Nanobody variants against a phosphohistidine phosphatase

Target, a phosphohistidine phosphatase from Gammaproteobacteria: MECVFVRHGEASWEAATDAERSLTPAGEAHARAAARWLSEHWQPNLILVSPYRRAQQTAAEFLGCYSGVSRKNHPSLTPDSSLQKLEQAIDDAGVERLLLIGHNPLFSNSISWFCGDDMREVMAPASLALIELPVVCRDAGRLRWLRHAPDYSQIASCQ

Starting nanobody: QVQLVESGGGVVQPGRSLRLSCAASGFTLSSGPMGWYRQAPGKQRELVASIEDREDYKNYADSVKGRFTISRDNSKNTMYLQMNSLKPEDTAVYYCATVKPINGSLKFYWGQGTQVTVSS

Predicted complex (target, then binder):
Amino acid sequence: MECVFVRHGEASWEAATDAERSLTPAGEAHARAAARWLSEHWQPNLILVSPYRRAQQTAAEFLGCYSGVSRKNHPSLTPDSSLQKLEQAIDDAGVERLLLIGHNPLFSNSISWFCGDDMREVMAPASLALIELPVVCRDAGRLRWLRHAPDYSQIASCQ
Amino acid sequence: QVQLVESGGGVVQPGRSLRLSCAASGFTLSSGPMGWYRQAPGKQRELVASIEDREDYKNYADSVKGRFTISRDNSKNTMYLQMNSLKPEDTAVYYCATVKPINGSLKFYWGQGTQVTVSS
Repeated sequence: MECVFVRHGEASWEAATDAERSLTPAGEAHARAAARWLSEHWQPNLILVSPYRRAQQTAAEFLGCYSGVSRKNHPSLTPDSSLQKLEQAIDDAGVERLLLIGHNPLFSNSISWFCGDDMREVMAPASLALIELPVVCRDAGRLRWLRHAPDYSQIASCQ
Repeated sequence: QVQLVESGGGVVQPGRSLRLSCAASGFTLSSGPMGWYRQAPGKQRELVASIEDREDYKNYADSVKGRFTISRDNSKNTMYLQMNSLKPEDTAVYYCATVKPINGSLKFYWGQGTQVTVSS
């Protein structure tokens, strides 16, 4: 299967709770650019998204670029989740192309988890990472590319 | 325990430069976002610059773009604000800050502040 991981766009610190942090104008613009670029090059079967507001706002930009794709909120994508719970959510999804929208450090750590400990890449806000998973299992993945805002045509890292 | 200590403030003439430092203890700077804020007399505190867990992802207030540069040195666990071409309107108390979720609530950690005064 192919998984594209999206770290939510830049979010404001002006909120009562972490869950209520909203995207900044720059975060919205980067999420929109990420969604437009990805929709021209790759198509998901399913979108899993953290219930946190900044992830929901990021997902809205992607949903605006894809027609007919189901979206599900998933607690395993929240900031306090684990790599094991995230792996289980990916395996349970049972689709060929999965888009995931979530948070650091979990998503940056997912690159090391799936692609090997020497892949210690850090995702920025609105970064995109494509991981190939022949089997949904630790060390079984290959990082196809990592791309950062604002110019998504540039590959930052690959295997 | 998280602790932030600012230094480098002072009184300078317009057009001059200052470099602020924020020494952190009780957490690792590279593990999360940090920012510089300022509060001028009679005004609300405003974000000046921020730096993400990726050090090349930075953001600036429009009023300081092109003049101020945020950076960090992970080996010293210290964040910096280089302030060039200072103007009287940059006069404020400058604070460094970080934020951590504690039981779902945001907890902000602030330094004591350092005064920057730009006057002729």

The site is mostly loops. The binder's CDR3 lies along the target from W13 to R21, CDR1 also meets W13, and CDR2 faces target R7, E10 and the patch around V122 and P125. Numbering is sequential along each chain, not by an antibody scheme. All structures and binding effects here are a model's plausible guesses, not measurements. Every edit is to the binder, and each step starts from the baseline, the best design so far.

1. Binder S105 grazes target A16 and T17, and binder F108 grazes target W13. Is S105->G/F108->G positive, negative or null for affinity? Prediction: strongly negative, most likely. The variant cannot be placed reliably, and the baseline stands. Such light contacts hardly explain the loss, but the glycines may leave CDR3 too flexible.

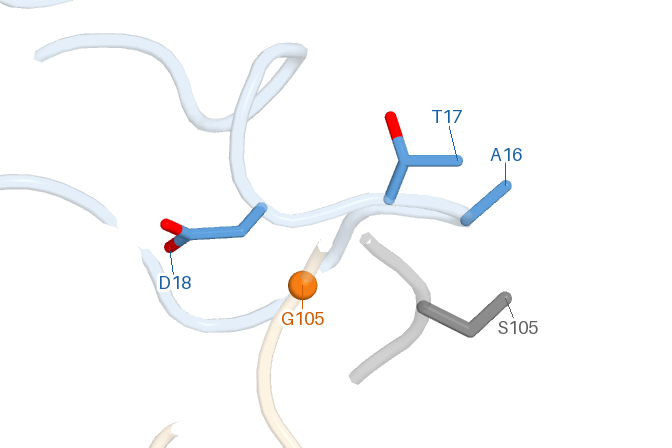
S105->G overlaid on the baseline pose, with the old side chain gray, the new residue orange and target A16, T17 and D18 blue. Throughout, dashed lines are the polar contacts of just the one model drawn; only those that persist from model to model count as bonds in the text.

2. Binder N59 hydrogen-bonds to target E10, while binder S105 brushes target A16 and T17. With N59->S/S105->R, is binding tightened or loosened? Prediction: tightened, by the look of it, and both edits enter the baseline. The new residues keep those contacts, and binder L106 gains a backbone hydrogen bond with target A16. CDR3 may sit better, though this step cannot credit either edit alone.

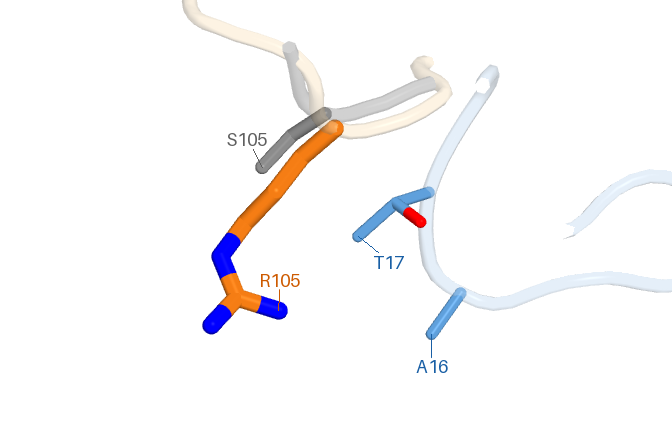
S105->R beside target A16 and T17.

3. Binder R54 lies against target V122, A124 and H148, hydrogen-bonding to H148 and the V122 backbone. Binder V99 rests on target W13. What would you expect R54->Y/V99->I to do to binding? Prediction: probably weaken it greatly. No dependable complex emerges, and neither edit is kept. The rigid ring or the larger isoleucine may fit poorly.

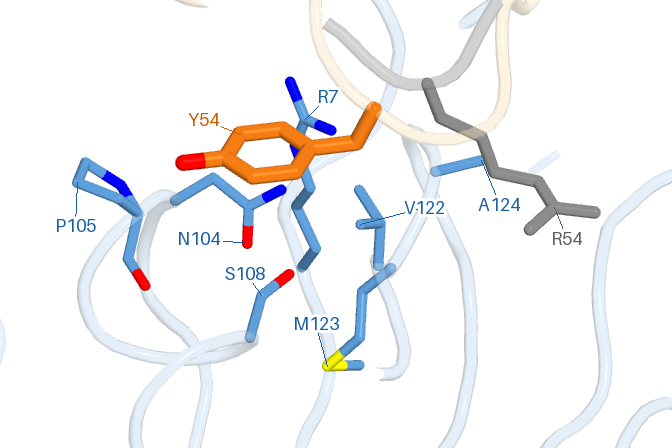
R54->Y overlaid on the baseline pose, near target R7, P105, V122 and A124.

4. Binder D53 forms a salt bridge with target R7 and a hydrogen bond with target N104. Binder L106 nestles among target W13, A15, T17, D18 and R21. Does D53->N/L106->G bind better, worse or the same as the baseline? Prediction: far worse, with no trustworthy placement, so the pair is dropped. Losing the charge, the leucine's packing or both could be responsible.

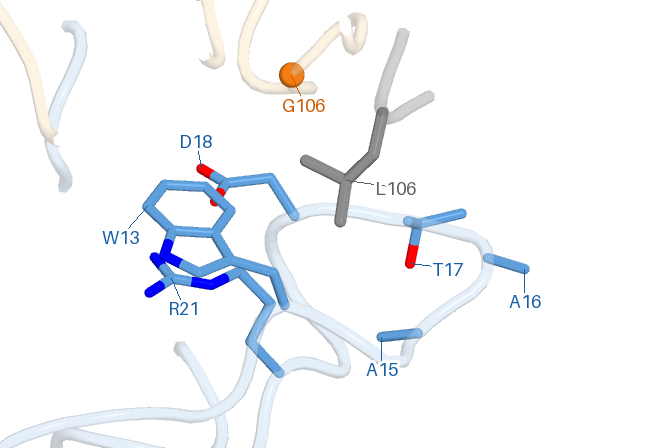
L106->G overlaid on the baseline pose, among target W13, A15 to D18 and R21.

5. Binder D53 engages target R7 and N104, and binder F108 just reaches target W13. Is D53->P/F108->Y worth pursuing for binding? Prediction: no, it is expected to bind worse. Y108 packs against W13 and hydrogen-bonds to its backbone, but P53 makes no lasting contact. Binder E55 picks up target R7 and V122, while binder R54 leaves V122 and binder P101 leaves target D18. The proline's cost may outweigh any benefit from tyrosine.

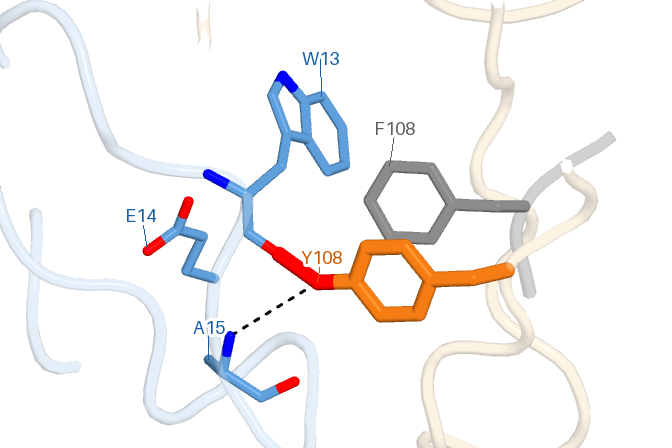
F108->Y beside target W13, E14 and A15.

6. Binder V99 sits against target W13. Is V99->A predicted to strengthen or weaken binding? Prediction: weaken it severely. The binding arrangement becomes uncertain, and valine stays. This lone edit suggests that valine's branched, nonpolar bulk is needed to meet the tryptophan ring or brace CDR3.

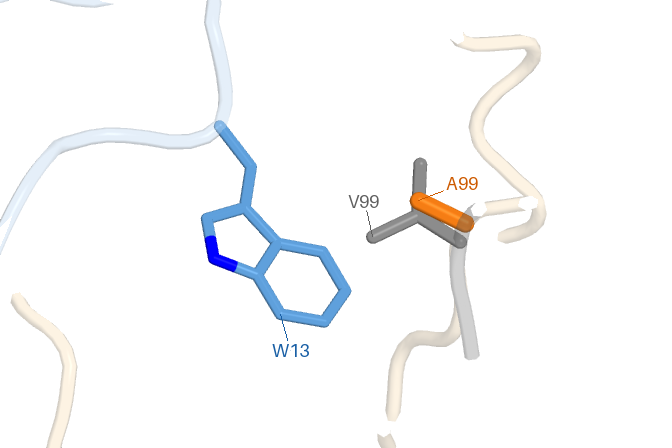
V99->A beside target W13.

7. Binder P33 also leans on target W13. Would you rate P33->I positive, negative or null for affinity? Prediction: null, most likely, so proline stays. I33 still meets W13, and binder E55 replaces R54 against target V122. Either nonpolar side chain seems adequate at position 33.

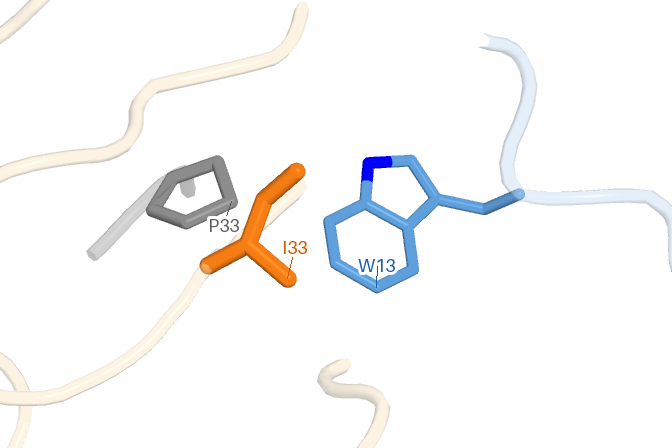
P33->I beside target W13.

8. Binder P101 rests against target D18. With P101->I, is binding tightened or loosened? Prediction: apparently tightened, and the edit joins the baseline. I101 keeps the D18 contact, and binder E55 again takes over target V122 from binder R54. That swap brings no gain in step 7, so isoleucine's shape or freer backbone is the likelier cause.

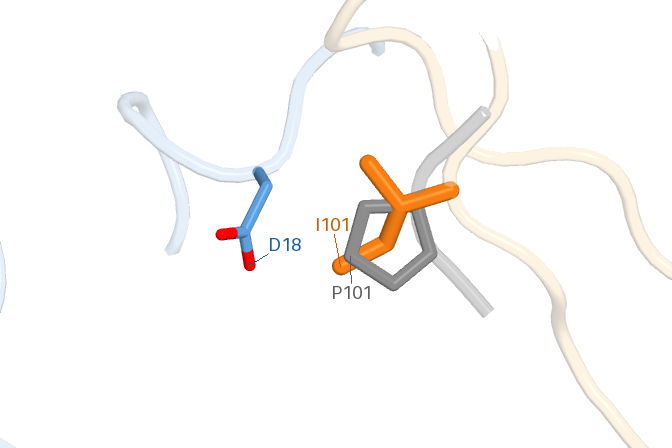
P101->I beside target D18.

9. Binder S59 hydrogen-bonds to target E10, and binder I101 presses on target D18. What, if anything, should S59->T/I101->L do to binding strength? Prediction: probably weaken it, so the baseline holds. T59 touches E10 without the hydrogen bond, and L101 only skims D18. Both positions may be sensitive to side-chain branching, but their effects are not separated.

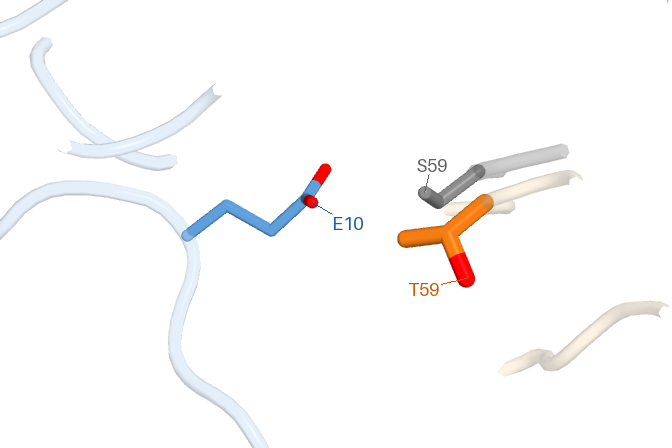
S59->T beside target E10.

10. Binder S59 bonds to target E10, while binder L106 fits against the target's W13 to R21 loop. Is S59->N/L106->Y better, worse or the same for binding? Prediction: much worse, and it is set aside. The model finds no convincing complex. Tyrosine may be too bulky for the leucine's place, though asparagine could contribute.

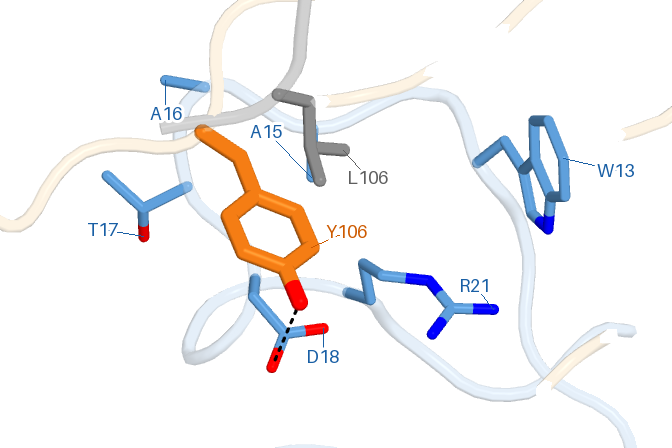
L106->Y among target W13, A15 to D18 and R21.

11. Binder S59 offers its hydrogen bond to target E10. Is S59->N alone worth pursuing? Prediction: no, modelled binding is worse. N59 scarcely reaches E10, and binder Y57 trades its packing against E10 for target A124. The smaller serine seems to suit this spot, which supports a role for it in step 2. The milder loss here also implicates L106->Y in step 10.

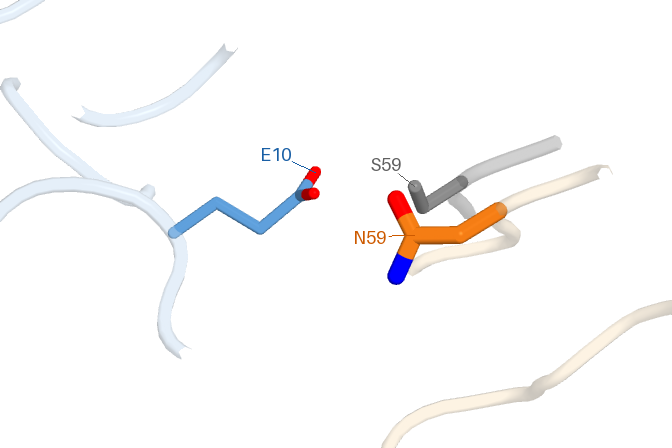
S59->N beside target E10.

12. Binder V99 and L106 both contact target W13, with L106 also lining the loop beyond it. Is V99->G/L106->Y predicted to strengthen or weaken binding? Prediction: weaken it sharply. No reliable placement remains, and both edits are discarded. Glycine strips away even more than alanine does in step 6, and tyrosine may crowd the target loop.

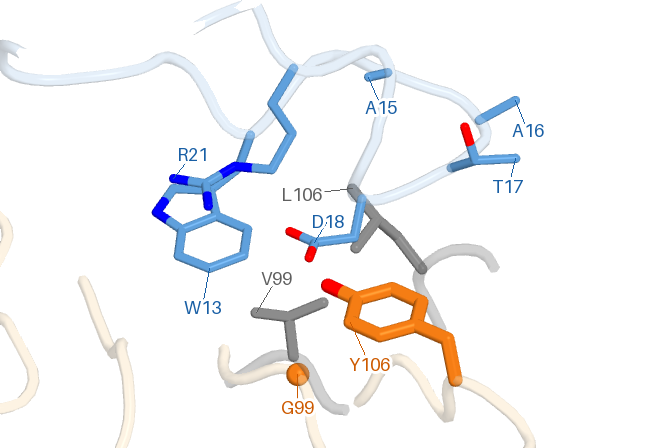
V99->G/L106->Y overlaid on the baseline pose, with target W13, A15 to D18 and R21.

13. Binder I101 packs against target D18, and binder G104 shares a backbone hydrogen bond with it. Is I101->L/G104->R positive, negative or null for affinity? Prediction: very negative, most likely. The complex is unresolved, and the baseline is retained. The loop may need glycine's small size or backbone freedom, although leucine may share the blame.

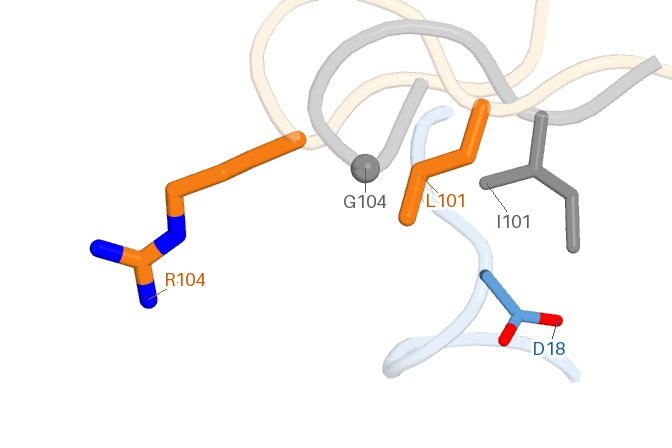
I101->L/G104->R beside target D18.

14. Binder E55 lies on target V122, and binder L106 is tucked against the target's W13 to R21 loop. Does E55->V/L106->Y tighten or loosen binding? Prediction: loosen it greatly, by the look of it. No clear docking position emerges, and neither edit carries forward. Every variant containing L106->Y fares this badly, so tyrosine is the main suspect and valine's effect is unknown.

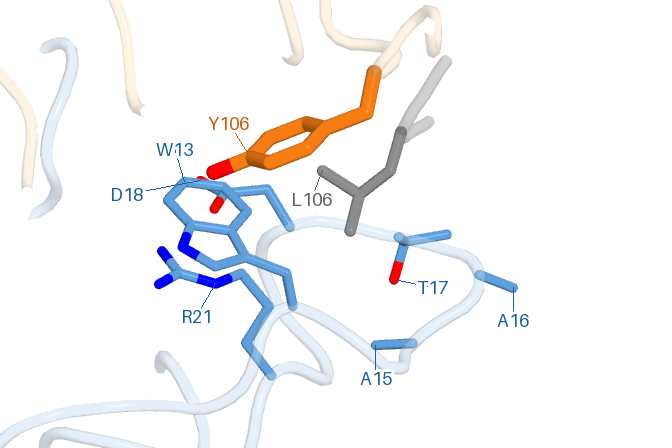
L106->Y overlaid on the baseline pose, with target W13, A15 to D18 and R21.

15. Binder S59 hydrogen-bonds to target E10, and binder G104 to the backbone of target D18. What would you expect from S59->N/G104->Q? Prediction: probably much weaker binding, so the baseline stays. Both bonds survive, but binder Y57 loses its bond and packing with E10 and meets target A124. The drop exceeds that for S59->N alone, suggesting a cost to replacing glycine that its own contacts do not explain.

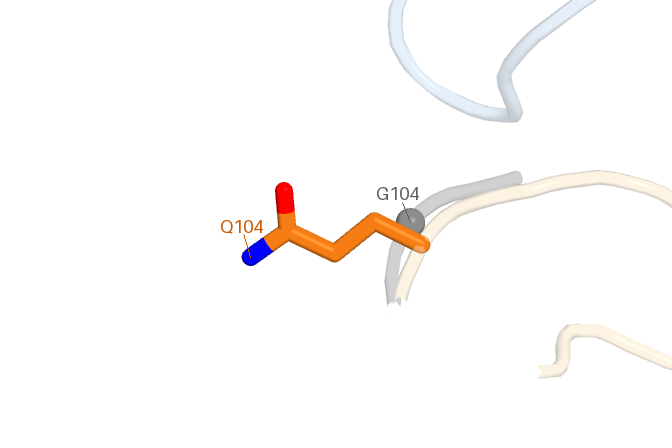
A close-up of G104->Q in the binder.

16. In this baseline, binder R54 hydrogen-bonds to target N109, and binder E55 rests on target V122. Is R54->I/E55->G better, worse or the same for binding? Prediction: better, and both edits are kept. I54 gives up the hydrogen bond and packs against target P105 and V122, while G55 only brushes V122. A compact hydrophobic side chain plausibly suits this nonpolar patch, and glycine may make room for it, but neither edit is tested alone.

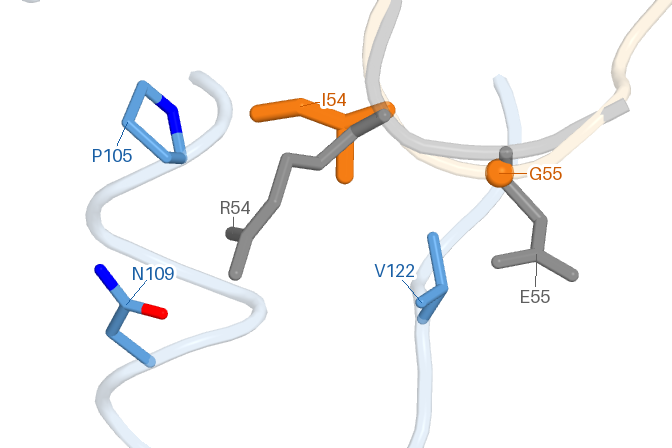
R54->I/E55->G with target P105, N109 and V122.

The best design overall carries R54->I/E55->G/N59->S/P101->I/S105->R. It has a confidently modelled interface and is predicted to bind far better than the start.

Its sequence: QVQLVESGGGVVQPGRSLRLSCAASGFTLSSGPMGWYRQAPGKQRELVASIEDIGDYKSYADSVKGRFTISRDNSKNTMYLQMNSLKPEDTAVYYCATVKIINGRLKFYWGQGTQVTVSS

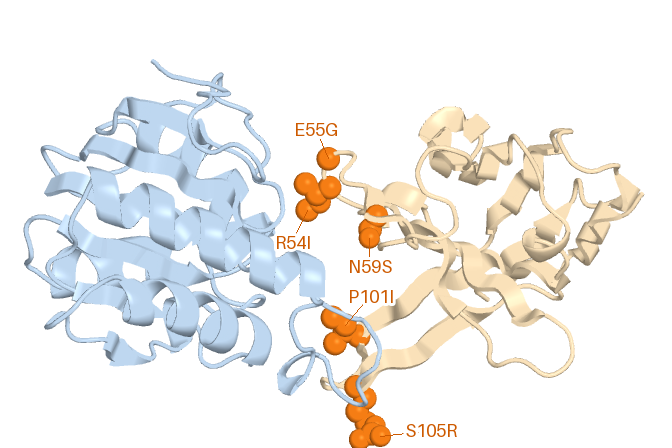
The whole final complex, with the target pale blue, the binder pale orange and side chains that differ from the start as orange spheres.

For this target, the predictions favor close nonpolar packing around target W13, supplied by binder V99, L106, F108 and either proline or isoleucine at position 33. Along the adjoining loop they favor binder I101 against target D18, with backbone hydrogen bonds from binder G104 and L106 to target D18 and A16.

In CDR2, the favored design pairs acidic E52 with target R7 and offers the hydroxyl-bearing Y57 and S59 to target E10. Binder I54, alongside G55, covers target P105 and V122. Binder D53 is also retained, though its salt bridge is not among the final contacts.

The predictions argue most clearly against shrinking binder V99 or placing asparagine at 59. Combined edits also warn against tyrosine or glycine at binder position 106, long side chains at 104, proline at 53, and paired glycines at 105 and 108.